The target is a GTP-binding protein from Pseudomonadota, or possibly one domain of it.

Target sequence: MPIEKHDLIHECPESKDTIHKLKMSDQHFAKLFEEYHNLQHEVHRIETEVETTSDEYLETQKKKRLSLKDQLSAIIKDYEASITS

Starting minibinder: SLLNLLIGKTEDEIKEILKDVKKEYEKQGYTVLVNEDGDYLEIRKGKKVTMEIDVNIYELSDGVTAIDIYIFDKKENETYTATYEQ

Co-folded model of the target and the binder:
Amino acid sequence: MPIEKHDLIHECPESKDTIHKLKMSDQHFAKLFEEYHNLQHEVHRIETEVETTSDEYLETQKKKRLSLKDQLSAIIKDYEASITS
Amino acid sequence: SLLNLLIGKTEDEIKEILKDVKKEYEKQGYTVLVNEDGDYLEIRKGKKVTMEIDVNIYELSDGVTAIDIYIFDKKENETYTATYEQ
């Protein structure tokens, strides 16, 4: 299987301008985003059997990914609300 | 540093630099996998992934090109990143 990359911009294309702005201006957002990005690649490698782990480890990483996505989404929504008022 | 070689470069320049990075790591005994577009590298020693270089290039709504560079160094457990516009 060819190696592939995954990112949040493809998941939320309507917010790409906000994501870019926050990555440049908000160190907390940038840190969360890089952690999410790293987990996306790790989960992909595990699910495509490039790396072997326990089911428990994989489930743990998926939960971390979901938590990071929720945090990122909340920051994006708050920023977008702040600039439309 | 590897990040410094990539910062500020265009898409075409980045892809050429990554070809050179691949060759250099292969000379040192690493296995390097590259995606179809040539902007993502997975560098392995044996079966273990030791580094990932992920460059994301996309256009913003105003037509400006945004470039995101991530270097995930698994060996040192460090991440190096830069985001800029062209």

Every structure and binding outcome here is a prediction from a modeled interface, not a measurement.

Round 1 applies E42R/E52N/Y70R/E85T to the starting design, our first incumbent. Binder E42 touches target I3, E52 forms a salt bridge with target R45, Y70 lies against target F33, E34 and H37, and E85 hydrogen-bonds to target H20. Computationally, this variant binds less favorably than the incumbent. R70 pairs with target E34 but leaves F33, while N52 and T85 hardly reach their partners. The new polar contacts, including one from R42 to target H44, apparently do not repay these losses.

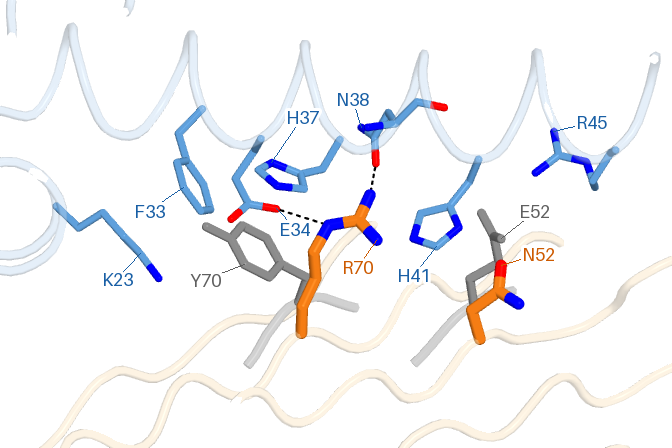
Y70R and E52N near target F33, E34, H37, H41 and R45, with old side chains gray, new ones orange and target residues blue. Throughout, dashed lines are the polar contacts of just the one model drawn; a bond that most other predictions lack is treated as absent in the text.

Round 2 is Y58R/L60M/Y70S. Binder Y58 rests on target I9, L60 on target H20, and Y70 on the F33/E34/H37 patch. The predicted outcome is a large loss. R58 gains a salt bridge with target D7 and M60 spreads onto K16 and D17, but S70 offers only a hydrogen bond to target E34. Uncovering the target's F33 and H37 rings is one plausible cost.

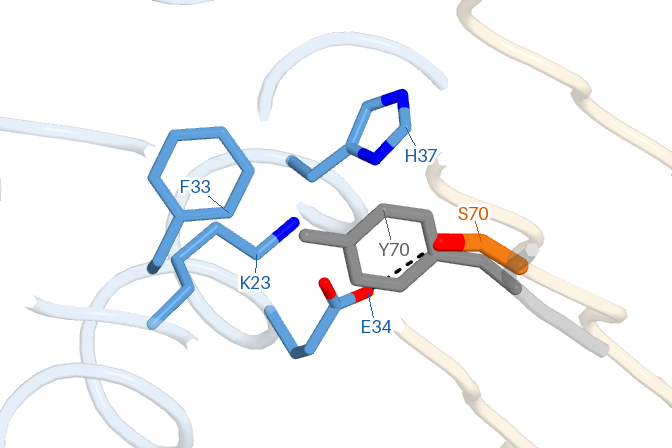
Y70S beside target F33, E34 and H37.

Round 3 makes one mutation, Y70L, at the strand position facing target F33, E34 and H37. In the model, this variant performs better and becomes the incumbent. Leucine keeps the same partners, while binder F72 now reaches target H41 and binder T83 hydrogen-bonds to target K23. A smaller nonpolar side chain may cover the patch while letting its neighbors settle closer.

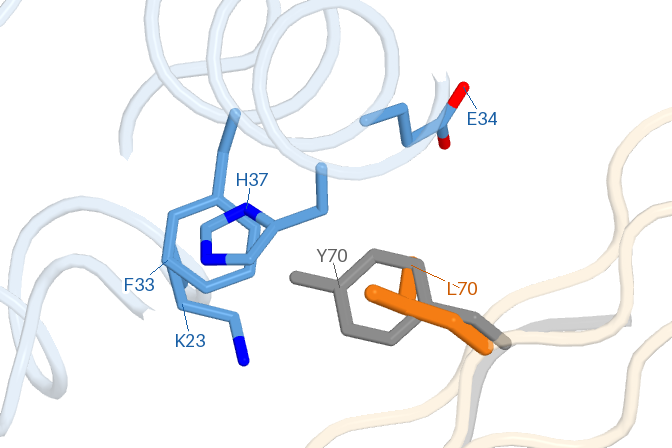
Y70L beside target F33, E34 and H37.

Round 4 is N35E/K45N/E52I. Binder N35 and K45 make no lasting contact, whereas E52 lies against target H41 and pairs with R45. I read the prediction as a major loss for binding. I52 still touches H41 but cannot form the salt bridge, and binder L70 slips off target F33 and H37. The other mutations remain out of contact, making position 52 the likeliest cause.

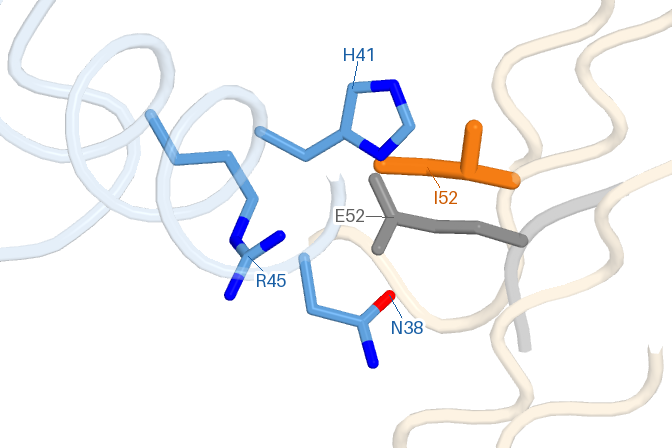
E52I beside target N38, H41 and R45.

Round 5 is D39S/L60R/L70F/F72Y. Binder D39 has no stable partner at this stage, L60 touches target H20, and L70 and F72 together cover the target helix from F33 to H41. Predicted binding deteriorates sharply. F70 shifts to target H37 and N38, Y72 moves to R45, and R60 sits near the target's positive K21. Both the displaced rings and charge repulsion could contribute.

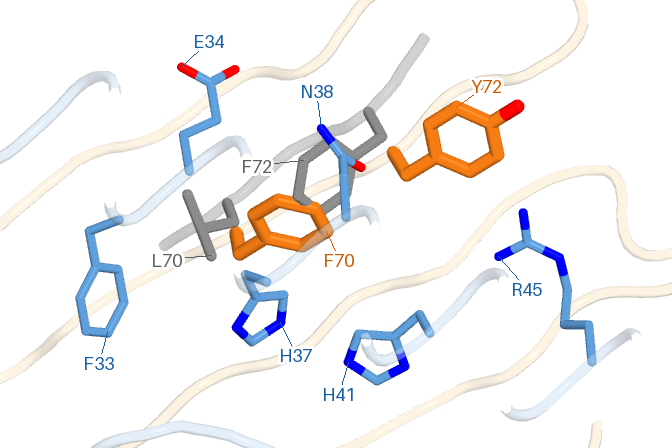
L70F and F72Y along target F33, H37, N38, H41 and R45.

Round 6 is I7K/N35D/V49L/N56M. Binder I7 and N35 have no steady partners, V49 touches target R45, and N56 grazes target D7. Computationally, the variant compares favorably with the incumbent, and all four mutations carry forward. D35 forms a salt bridge with target K5, M56 reaches target D7 and F33, L49 stays on R45, and K7 makes no contact. Extra nonpolar cover on F33 and the new charge pair are both reasonable explanations, though neither is tested alone.

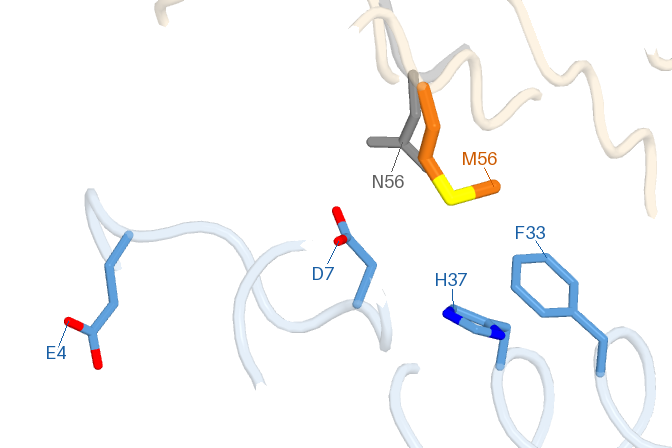
N56M beside target D7, F33 and H37.

Round 7 is E42I/R44E/Y58I/L70D. Binder E42 brushes target R45, and R44 sits near that same positive charge while pairing with target E51. Y58 touches target I9, K16 and H20, and L70 covers the F33 patch. The computed outcome is a heavy loss. E44 gives up the E51 pairing, I58 no longer reaches H20, and D70 holds only H37. A carboxylate probably suits this site poorly, given its nonpolar ring and acidic neighbor, target E34.

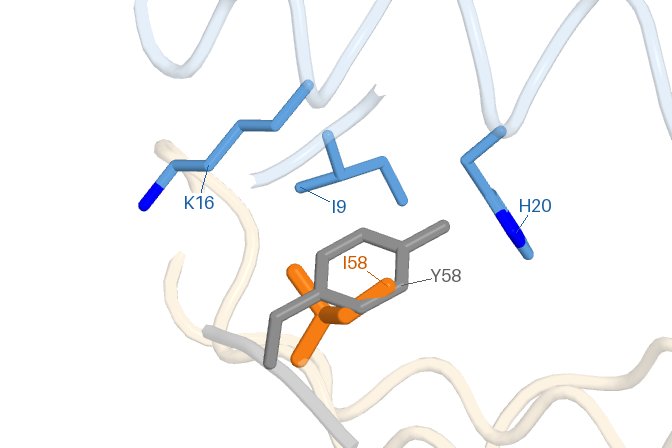
Y58I beside target I9, K16 and H20.

Round 8 is E52G/A66L/T83D. Binder E52 pairs with target R45, A66 touches target H20, and T83 hydrogen-bonds to target K23 while touching M24. The variant is predicted to perform far worse than the incumbent. G52 loses contact, L66 gains no new partner, and D83 only skims M24. Notice that putting an acid near a target lysine does not guarantee a salt bridge. Glycine may also loosen the binder's strand.

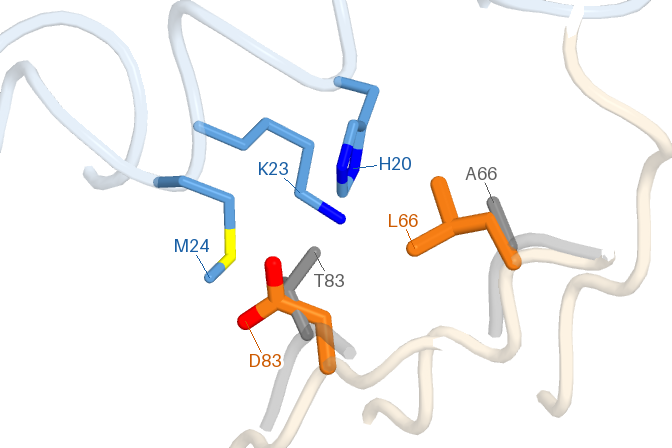
T83D and A66L near target H20, K23 and M24.

Round 9 tests L60M alone, at a position resting against target H20. As I read the model, this is a loss for binding. Methionine still touches H20, and binder Y58 even adds a hydrogen bond to it, so the contacts do not explain the result. Leucine's branched, less flexible shape may simply fit better.

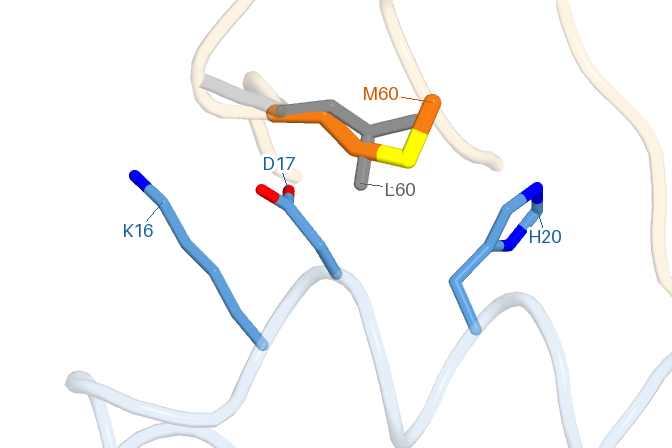
L60M beside target K16, D17 and H20.

Round 10 is D12E/L49V/E52I/L70N. Binder D12 is away from the interface, L49 and E52 both meet target R45, and L70 covers target F33, E34 and H37. Binding is expected to deteriorate greatly. E12 stays out of contact and V49 keeps R45, but I52 lacks the salt bridge and N70 scarcely touches the target. Those last two changes probably account for the decline.

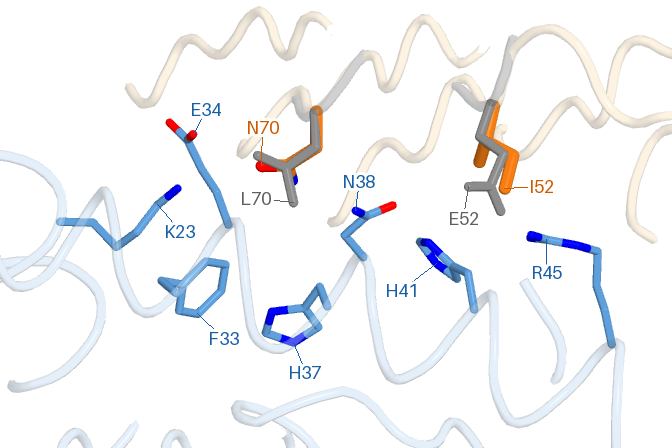
E52I and L70N near target F33, E34, H37, H41 and R45.

Round 11 is E85I, replacing a binder glutamate that hydrogen-bonds to target H20. Computationally, the variant binds comparably to the incumbent, which stays in place. I85 makes only glancing contact, and binder Y58 picks up a hydrogen bond to H20. The glutamate's bond therefore seems dispensable, perhaps because the tyrosine can stand in.

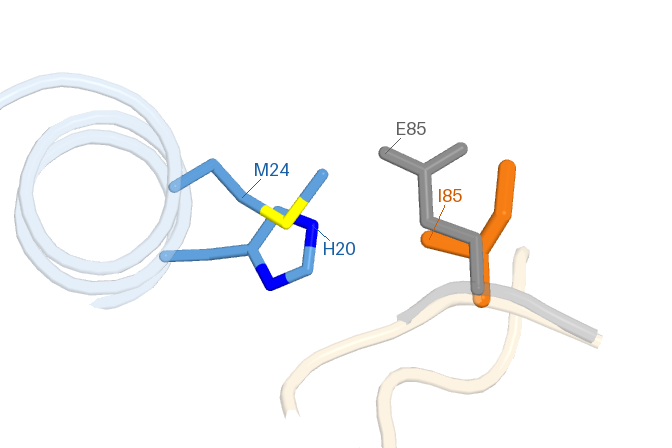
E85I near target H20 and M24.

Round 12 is F72L/K74M/E85H. Binder F72 lies against target H37 and N38, K74 hydrogen-bonds to N38 despite the nearby positive R45, and E85 bonds to target H20. The modeled outcome is a loss. L72 hardly reaches N38, M74 loses contact, and H85 turns to target M24. Since position 85 has tolerated a substitution, the weakened hold around N38 is the more likely cause.

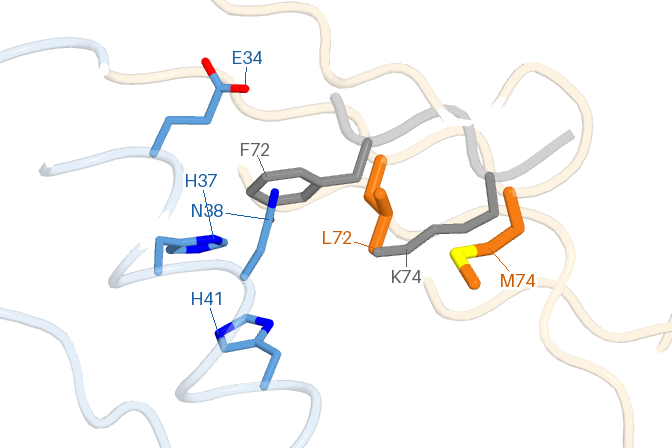
F72L and K74M near target H37, N38 and H41.

Round 13 is E42L/L49Y/F72M. Binder E42 grazes target R45, L49 rests against it, and F72 covers target H37 and N38. In the model, this variant performs much worse than the incumbent. L42 makes only faint contacts and Y49 adds target E51. M72 trades H37 for H41, while binder L70 loses target F33 and binder K74 loses its bond to N38. The phenylalanine ring may help hold this region in register.

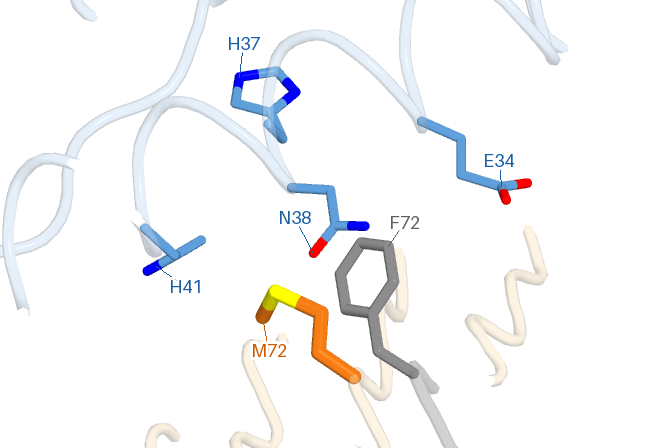
F72M beside target H37, N38 and H41.

Round 14 is Y30V/D37E/R44V/L70Y. Binder Y30 has no target partner, D37 and R44 form salt bridges with target K5 and E51 respectively, and L70 covers the F33 patch. I take the prediction as a severe loss for binding. Both salt bridges disappear, Y70 shifts to target H37 and N38, and binder F72 loses those same residues. The tyrosine may be displacing its neighbor, compounding the lost charge pairs.

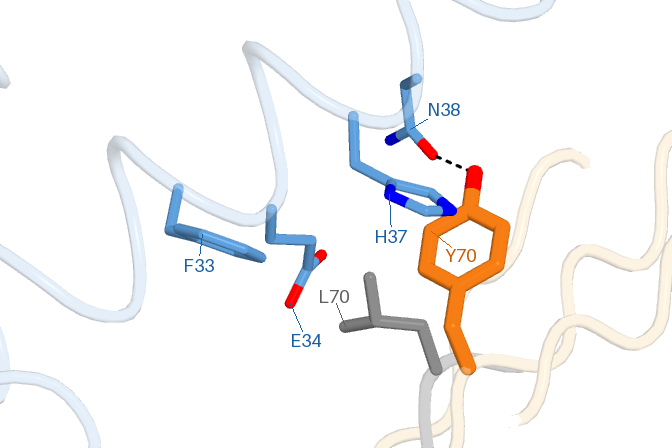
L70Y beside target F33, H37 and N38.

Round 15 is E36Y/Y58W/L60E. Binder E36 makes no lasting contact, Y58 spans target I9, K16 and H20, and L60 touches H20. Predicted binding falls steeply. W58 keeps the same partners, but E60 brings a negative charge close to target D17. Y36 settles against target E4 and K5, and binder D35 and D39 lose their salt bridges to K5, although binder D54 gains one. Repulsion and the rearrangement around K5 are both suspects.

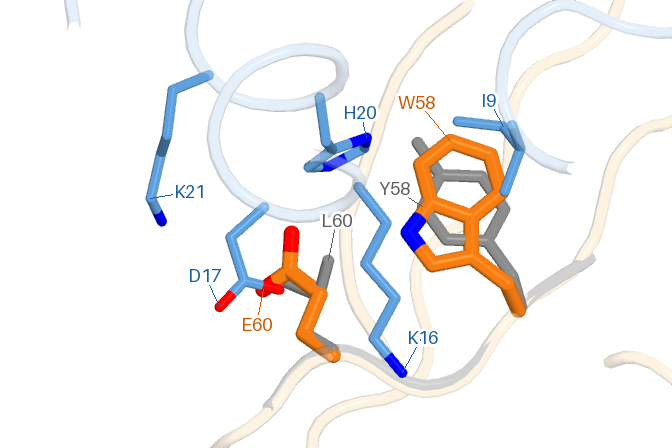
Y58W and L60E near target I9, K16, D17 and H20.

Round 16 tests L70Y alone, again replacing the leucine on target F33, E34 and H37. The computed binding compares unfavorably with the incumbent's. Y70 keeps these partners and adds a hydrogen bond to target K23, yet binder F72 loses target H37 and N38, and binder K74 loses its bond to N38. This agrees with round 3 and suggests that the larger ring hinders its neighbors' fit.

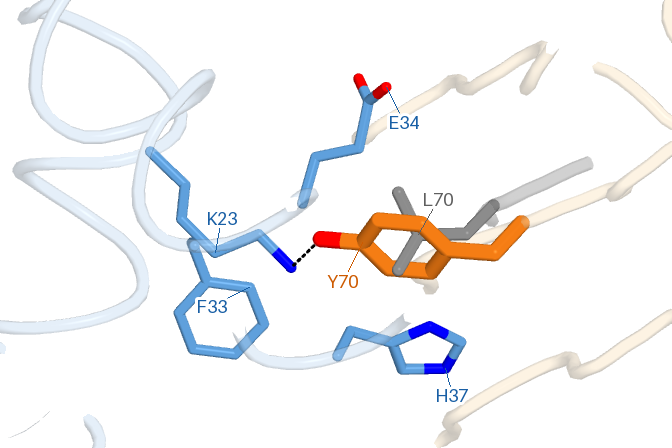
L70Y beside target K23, F33, E34 and H37.

Round 17 puts L70H at the same site. The predicted outcome is a loss. H70 touches target E34 and H37 and hydrogen-bonds to N38, but neither it nor binder M56 now contacts target F33. Binder K74 also gives up N38. A polar ring seems a poor substitute for leucine's nonpolar cover.

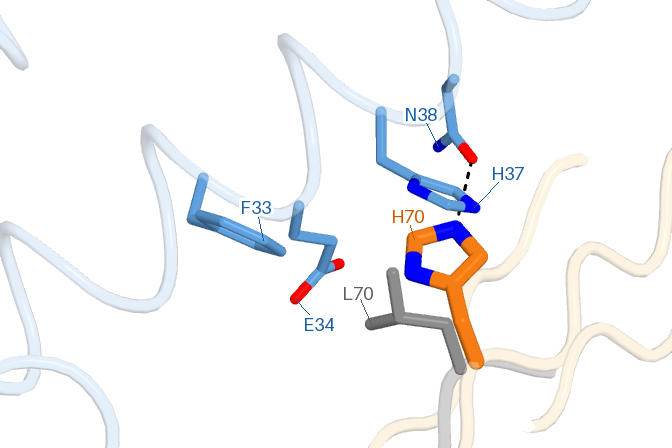
L70H beside target F33, E34, H37 and N38.

Round 18 is D12E/L49V/D68L. Binder D12 is out of contact, L49 touches target R45, and D68 forms a salt bridge with target K23. The variant is predicted to outperform the incumbent, and all three mutations carry forward. E12 remains out of contact and V49 still touches R45. L68 lies against target K23 and F33, while binder M56 extends to target H37 and binder T81 to K23. D68L is the likeliest contributor, though it is not isolated. Lysine has a long hydrocarbon stem, and covering it together with F33 may be worth more than pairing with its charge.

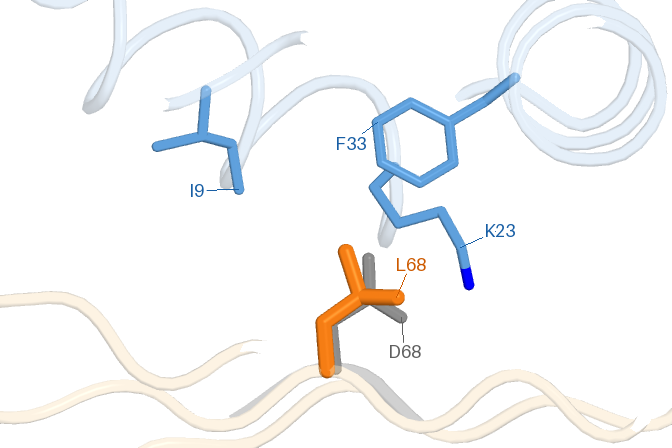
D68L beside target I9, K23 and F33.

Round 19 is E52A/S61K/T83E. Binder E52 pairs with target R45, S61 hydrogen-bonds to target D17 through both backbone and side chain, and T83 bonds to target K23. My reading of the model is a large loss for binding. A52 loses contact, K61 keeps the backbone bond but not the side-chain one, and E83 touches K23 and M24 without bonding. Neither new charge finds a salt bridge, so the variant seems to surrender well-placed polar contacts for little return.

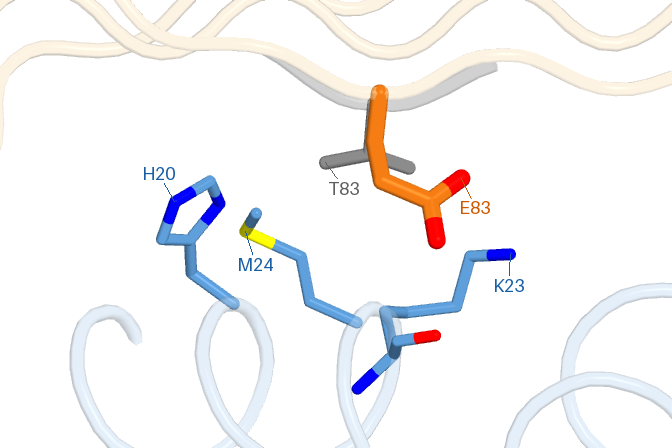
T83E near target H20, K23 and M24.

The best design overall is the round 18 incumbent, which is predicted to bind far better than the start and has a confidently modeled interface. It carries I7K/D12E/N35D/N56M/D68L/Y70L, with position 49 back at valine.

Final sequence: SLLNLLKGKTEEEIKEILKDVKKEYEKQGYTVLVDEDGDYLEIRKGKKVTMEIDVMIYELSDGVTAILILIFDKKENETYTATYEQ

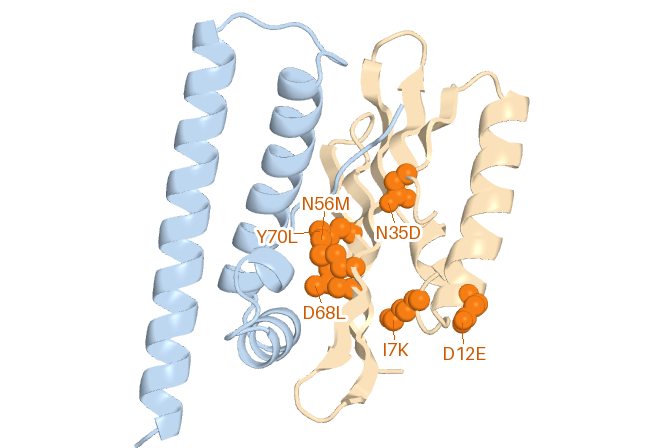
The whole final complex, with the target pale blue, the binder pale orange and side chains that differ from the start shown as orange spheres.

The predictions favor a nonpolar center on the binder's sheet, with M56, L68 and L70 gathered around target F33 and reaching K23 and H37. The evidence is firmest at position 70, where leucine beats tyrosine and histidine in single substitutions. Beside it, phenylalanine at binder position 72 appears to suit target H37, N38 and H41. At target H20, leucine at binder position 60 is preferred to methionine and Y58 adds contact, while position 85 can give up its hydrogen bond.

Around this center, the predictions favor keeping binder E52 against target R45, the small hydroxyl side chains S61 and T83 against target D17 and K23, and acidic loop residues near target K5. These preferences are less certain because they come from combined mutations, although every variant lacking E52 fares worse. They argue against bulky or polar residues at binder position 70, charges at position 60 near target D17 and K21, and new polar contacts that come at the price of uncovering target F33.